Mutating a minibinder against a DUF3992 protein

The target is a DUF3992 domain-containing protein from Bacillales.

Target sequence: MAKLGSCCGSKTSVHDSVCQDVTLTDETPVIVWENSTPFSINGTILVENASSSTADVTLTVTSNPATPAIAAIAPGNSVSVTANNISDIQLAGEAAEVANVKISYSLNYNF

Starting binder sequence: SRELKNKRYRREFRTIKRIVRVMREEHPEKLRDLLEFYRRRLREDPGRNEELYEAIIEYLEEVIREVDN

This is the structural model for those sequences.
Amino acid sequence: MAKLGSCCGSKTSVHDSVCQDVTLTDETPVIVWENSTPFSINGTILVENASSSTADVTLTVTSNPATPAIAAIAPGNSVSVTANNISDIQLAGEAAEVANVKISYSLNYNF
Amino acid sequence: SRELKNKRYRREFRTIKRIVRVMREEHPEKLRDLLEFYRRRLREDPGRNEELYEAIIEYLEEVIREVDN
Repeated sequence: MAKLGSCCGSKTSVHDSVCQDVTLTDETPVIVWENSTPFSINGTILVENASSSTADVTLTVTSNPATPAIAAIAPGNSVSVTANNISDIQLAGEAAEVANVKISYSLNYNF
Repeated sequence: SRELKNKRYRREFRTIKRIVRVMREEHPEKLRDLLEFYRRRLREDPGRNEELYEAIIEYLEEVIREVDN
């Protein structure tokens, strides 16, 4: 069994997975992740808006080619986005509402 | 906002260290290019990342010294 970037000495990539909880209390975008490296980063982002939330969530993945923002992720729903050349990932809620979000992303750094 | 920034800083530095460890083993010749990238970023436009870039530079300098020895 082979793992990407871990078992073969010839790979020039690193895979990174993060899962984190974010509480959103207004429509102000929160930067969840941003590329601080010179590398091209590709990956998949999953957003789960908990059923306990009172707000819809907007996911914005800044990428090239551009990825449209996904608005109105309702409580209880999940969405995923696959994108290339990702520069940042942002979440936003709604004014005076609460969204409990689990965001996961799987990113490949190529160097 | 401050606590979220600190969490992001810690995660990003962990990720950079993993990249550097792989690079050290697979492509050590690229380490200096990466060091110069962060030195340039710190010099020209650190923004909110000044502390992060300083930490990355310090770590890369240490790794390069170990590789050279």

Every structure and binding outcome here is a prediction, with no experimental measurement behind it.

1. Is the Thr15Val/Phe37Trp candidate worse at binding than the starting design? No, it is predicted to be better, and both mutations are carried forward. In the binder's first helix, Val15 gives up threonine's hydrogen bond to target Asp16 but still rests against target Asp16 and Tyr109. In the second helix, Trp37 covers target Ser36 as well as Thr37 and Pro38. The broader ring may suit this loop, though either mutation could be responsible.

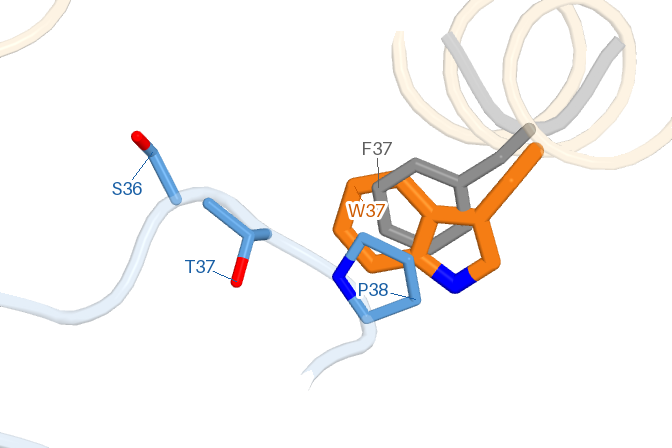
Phe37Trp, with the old side chain gray, the new one orange, and target Ser36, Thr37 and Pro38 blue. Each close-up shows one of several predicted models, with close polar atoms joined by dashes; the text goes by what most predictions agree on, which may be fewer bonds.

2. Is Arg18Met/Trp37Leu something I'd regret ordering? Probably; predicted binding gets far worse. Binder Arg18 forms a salt bridge with target Asp16 and a hydrogen bond to the backbone of target His15, while uncharged methionine only grazes that strand. Leu37 keeps just Pro38 of the target loop. Both losses plausibly contribute.

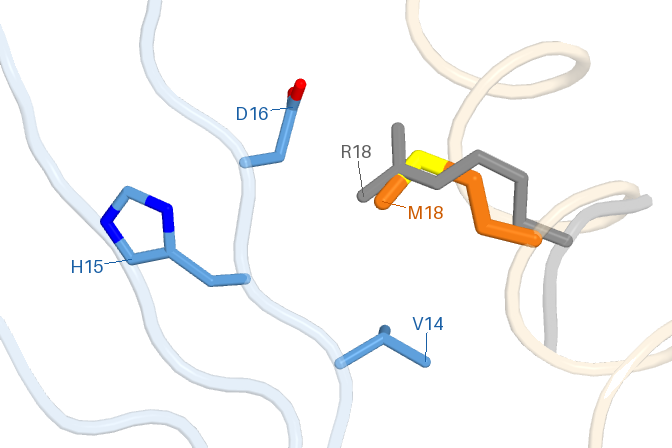
Arg18Met beside target Val14, His15 and Asp16.

3. Would swapping the best design so far for Glu26His/Lys30Trp improve our hit? No, it is modelled as a lateral change. Binder position 26 loses only a marginal contact. Trp30 lies against target Phe111 where lysine hydrogen-bonds to its backbone, so one interaction may offset the other.

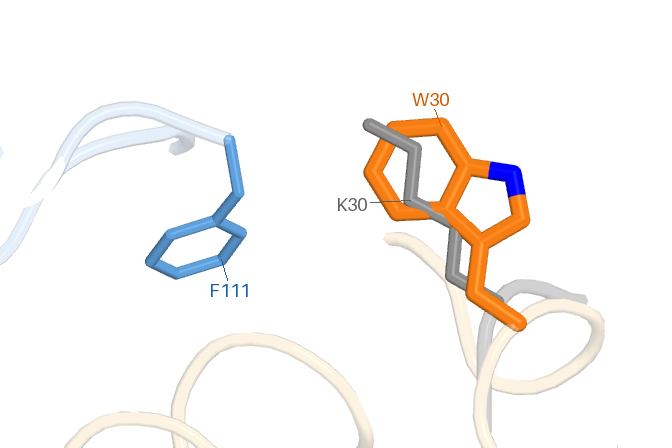
Lys30Trp beside target Phe111.

4. Would Glu12Asp/Tyr53Gly leave the binder holding the target any differently? No, predicted binding is essentially the same. The shorter Asp12 loses the hydrogen bond to target Ser36, and glycine removes a third-helix ring that only skims that serine. Binder Asn49 also loses its bond to target Glu34, so these contacts seem dispensable here.

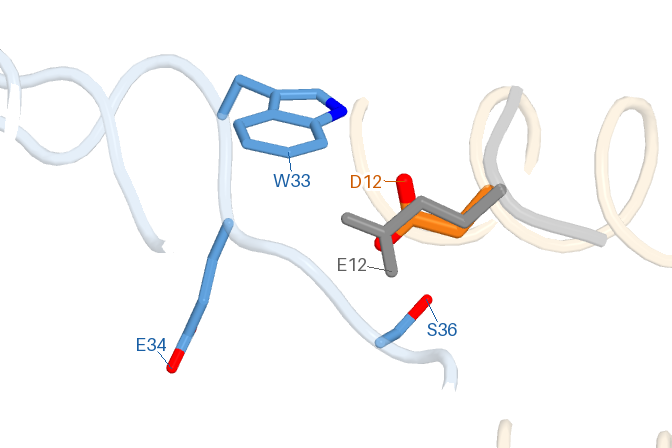
Glu12Asp near target Trp33, Glu34 and Ser36.

5. Is Arg18Tyr/Ile19Trp worse at binding than the best design so far? Yes, far worse in the prediction. Tyr18 still touches target Val14 but lacks arginine's polar bonds. Binder Ile19 sits in a hydrophobic cluster of target Val14, Phe39, Tyr109 and Phe111. Tryptophan keeps these neighbours and adds target Thr37, yet binder Lys30 loses its bond to target Phe111, suggesting that the bulk disturbs the fit.

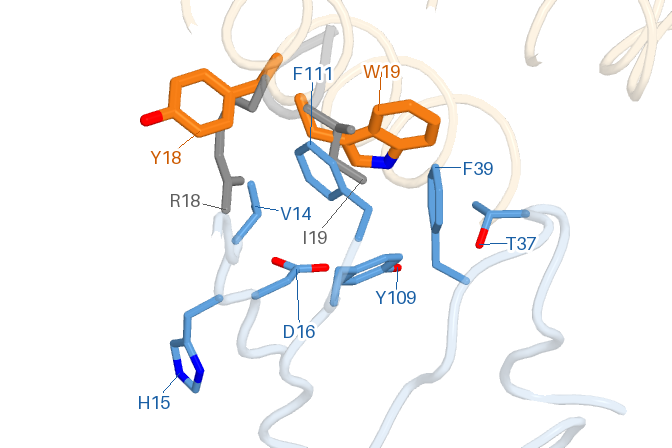
Arg18Tyr/Ile19Trp among target Val14, Asp16, Phe39, Tyr109 and Phe111.

6. Would I regret ordering His27Asn/Lys30Arg? Not really; computed binding is about the same. In the loop after the binder's first helix, Asn27 drops histidine's contacts with target Lys11 and Thr12, which appear peripheral. Arg30 preserves both the positive charge and the hydrogen bond to the backbone of target Phe111.

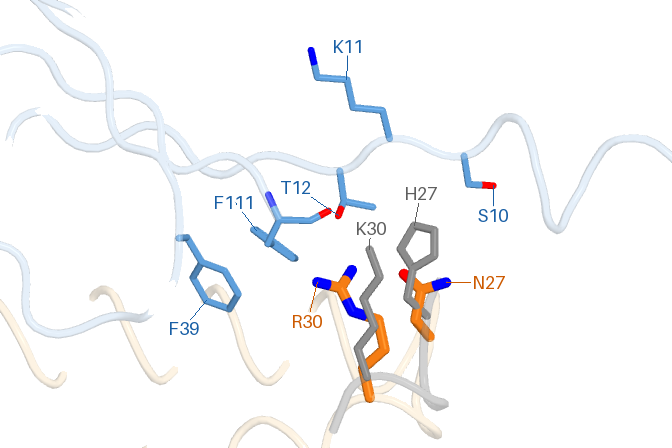
His27Asn/Lys30Arg near target Lys11, Thr12 and Phe111.

7. Would switching to Lys7Ala/Tyr59Glu improve our hit? No, the prediction is a sideways move. These positions, in the binder's first and third helices, make no lasting contact with the target before or after mutation, which probably explains their tolerance.

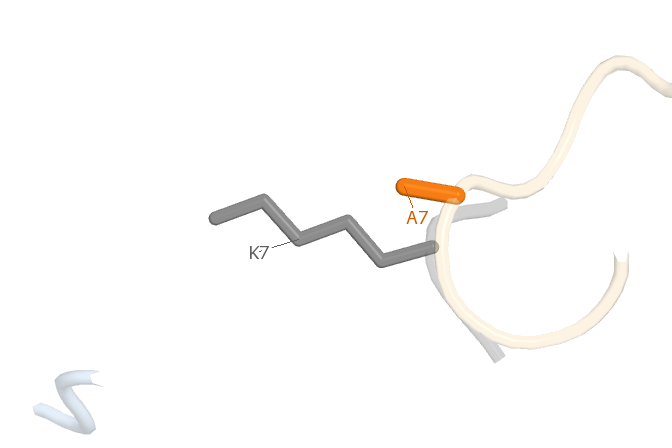
Lys7Ala, with no target residue close enough to draw.

8. Would Arg8Leu/Trp37Met bind any differently from the best design so far? Yes, it is expected to bind more weakly. Binder Arg8 has only a glancing contact with target Val32 to lose. Met37, like leucine earlier, touches target Pro38 but leaves Ser36 and Thr37. Losing the broad ring is the likelier cause, and new bonds from binder Arg41 to that loop's backbone do not rescue the candidate.

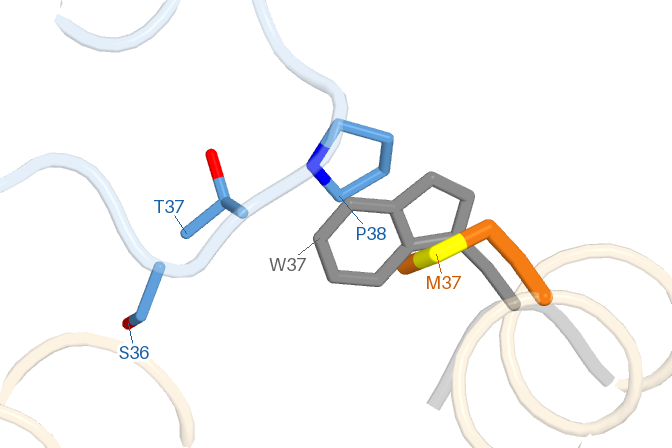
Trp37Met beside target Ser36, Thr37 and Pro38.

9. Is the Arg18Tyr/Leu34Ala candidate a worse binder than the best design so far? No, they are predicted to be comparable. Tyr18 again lacks the bonds to target His15 and Asp16, but binder Arg11 picks up a salt bridge to that aspartate, perhaps compensating. Ala34 loses leucine's contacts with target Pro38 and Phe39 at no evident cost. Since Tyr18 is tolerated here, Ile19Trp becomes the main suspect in candidate 5.

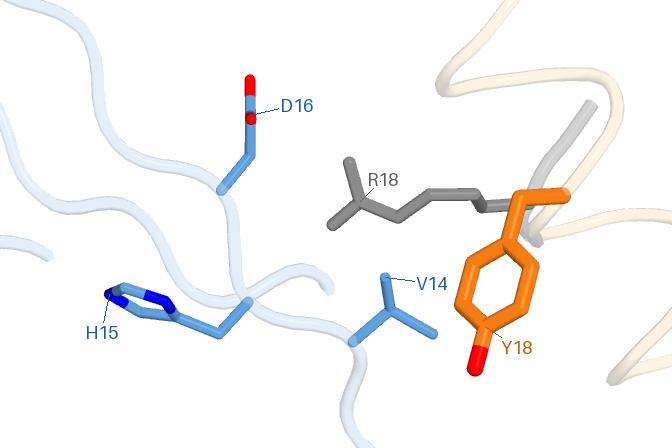
Arg18Tyr beside target Val14, His15 and Asp16.

10. Is Glu26Leu/Lys30Val an order I'd regret? Probably; modelled binding gets worse. Leu26 gains contact with target Thr12, but Val30 loses the hydrogen bond to target Phe111. Lysine, arginine and tryptophan all engage that residue in some way, and valine may simply be too short.

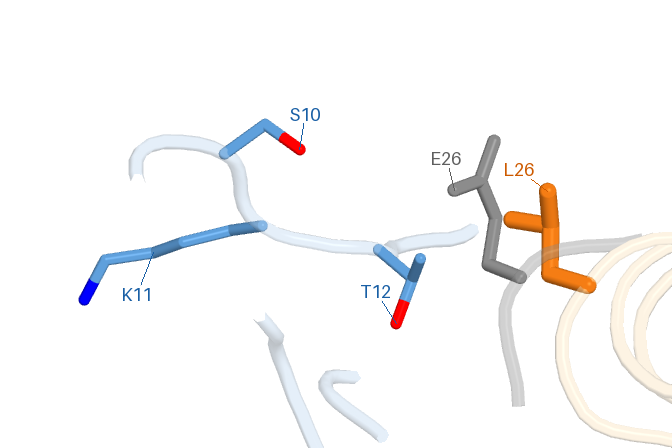
Glu26Leu near target Ser10, Lys11 and Thr12.

11. Would trading the best design so far for Tyr38Phe/Arg48Met improve our hit? No, it is a predicted setback. Phe38 lacks the hydroxyl that bonds to the backbone of target Ser36, and neutral Met48, in a binder loop, cannot form the salt bridge with target Glu34. Binder Asn49 also lets go of that glutamate. These polar links seem to matter collectively, though their shares cannot be separated.

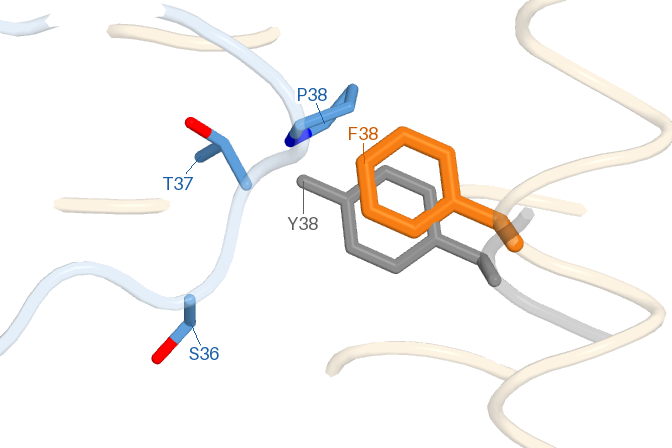
Tyr38Phe beside target Ser36, Thr37 and Pro38.

12. Would Glu12Gln/Lys30Arg bind the target any differently? Yes, more strongly in the prediction, and it becomes the best design so far with both mutations kept. Gln12 retains the hydrogen bond to target Ser36 and adds one to the backbone of target Glu34. Its amide can donate hydrogen bonds, and it removes a negative charge near that acidic residue. Arg30 makes the same contact as lysine and brings no evident gain in candidate 6, so glutamine is the likelier contributor.

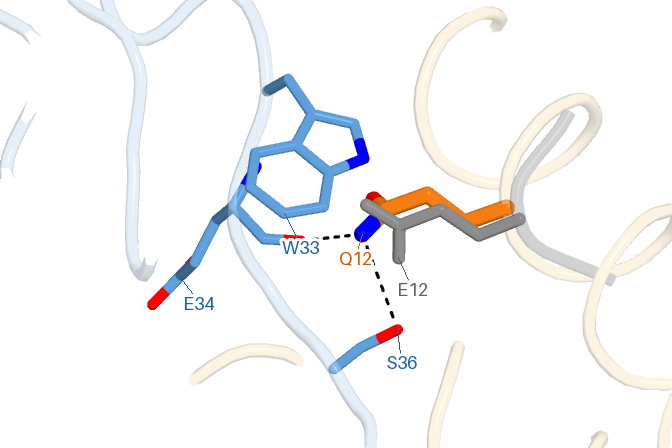
Glu12Gln near target Trp33, Glu34 and Ser36.

13. Is Val15Ile/Trp37Gln worse at binding than the best design so far? Yes, it is computed to be worse. Ile15 adds contact with target Val14, while Gln37 keeps only target Pro38. Every replacement of binder Trp37 has now narrowed its coverage of the loop in a weaker candidate, which points to the ring's importance.

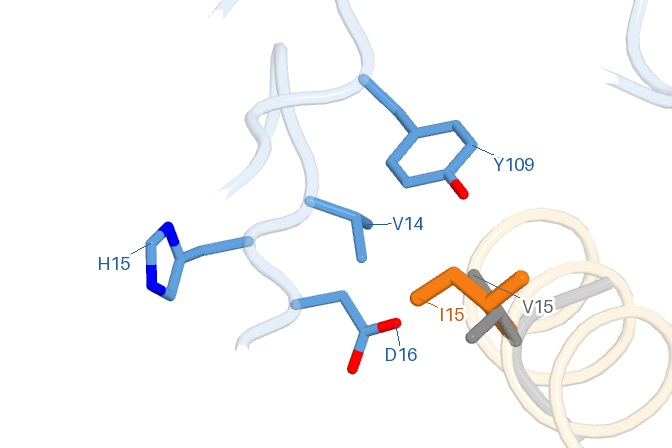
Val15Ile among target Val14, His15, Asp16 and Tyr109.

14. Would ordering Arg41Lys/Glu51Gly be a cause for regret? Not really; expected binding is essentially unchanged. Neither binder position, in the second and third helices respectively, engages the target consistently with the old or new residue.

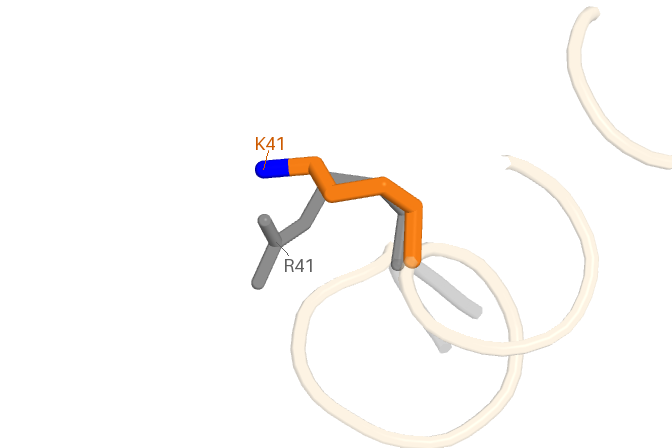
Arg41Lys, with no target residue near enough to show.

15. Would moving to Gln12Lys/Ile19Tyr improve our hit? No, the model predicts a large setback. Lys12 keeps glutamine's hydrogen-bond partners, but Tyr19 loses target Tyr109 and reaches target Thr37 instead. Binder Arg30 also loses its bond to target Phe111. This echoes Ile19Trp and suggests that aromatic rings fit the hydrophobic cluster poorly.

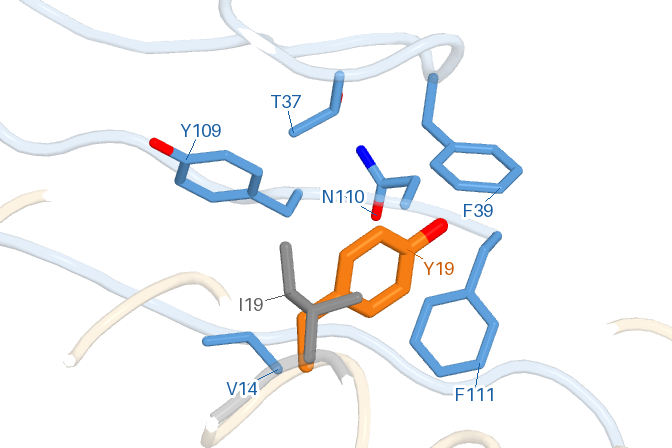
Ile19Tyr among target Val14, Thr37, Phe39, Tyr109 and Phe111.

16. Would Val22Phe/Arg30Tyr bind differently from the best design so far? Yes, far more weakly, according to the prediction. Phe22 touches target Phe111 just as valine does, while Tyr30 leaves that residue for target Lys3 and Leu4. Crowding and the lost bond to target Phe111 may both matter, but the contacts do not fully explain so large a drop.

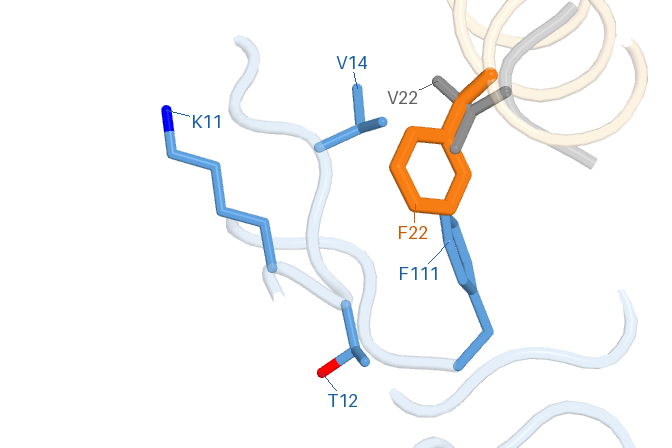
Val22Phe near target Lys11, Thr12, Val14 and Phe111.

17. Is Ile19Val/Leu52Gly worse at binding than the best design so far? Yes, it is predicted to be worse. Val19 keeps all of isoleucine's target neighbours but, one carbon smaller, may fill the space less snugly. Gly52 removes only a faint contact with target Ser36, though glycine could also loosen the binder's third helix. The contacts alone do not settle the cause.

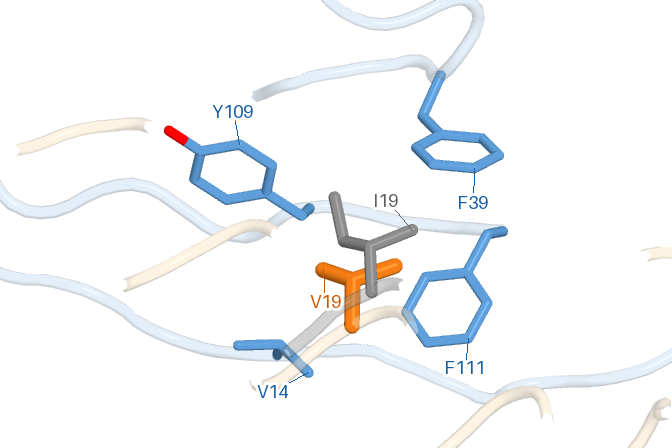
Ile19Val among target Val14, Phe39, Tyr109 and Phe111.

The best design overall is candidate 12, which carries Glu12Gln/Thr15Val/Lys30Arg/Phe37Trp and is predicted to bind far better than the starting design.

Final binder sequence: SRELKNKRYRRQFRVIKRIVRVMREEHPERLRDLLEWYRRRLREDPGRNEELYEAIIEYLEEVIREVDN

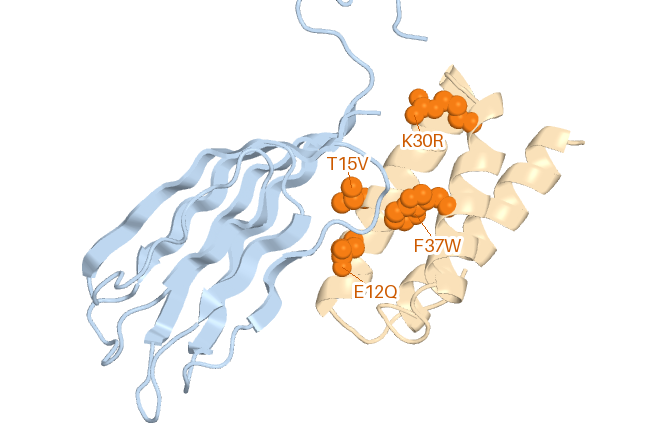
The final complex, with the target pale blue, the binder pale orange and the mutated side chains as orange spheres.

Against this target, the predictions favor a closely fitted hydrophobic centre: binder Ile19 against target Val14, Phe39, Tyr109 and Phe111, flanked by compact binder Val15 and Val22. They also favor a broad tryptophan at binder position 37, across the target loop from Ser36 to Pro38. Around these, the preferred binder residues are polar: Gln12 and Tyr38 bonding to the target's Glu34 to Ser36 stretch, Arg48 pairing with target Glu34, arginine or lysine at 30 reaching target Phe111, and Arg18 along target Val14 and His15, where tyrosine can also be tolerated.

Because the mutations come in pairs, these preferences are inferences. The predictions argue against aromatic rings at binder positions 19 and 22, shrinking residue 19 or 37, a short side chain at 30, and removing the polar groups at 38 and 48 together. Mutations at binder positions 7, 41, 51 and 59 make little predicted difference.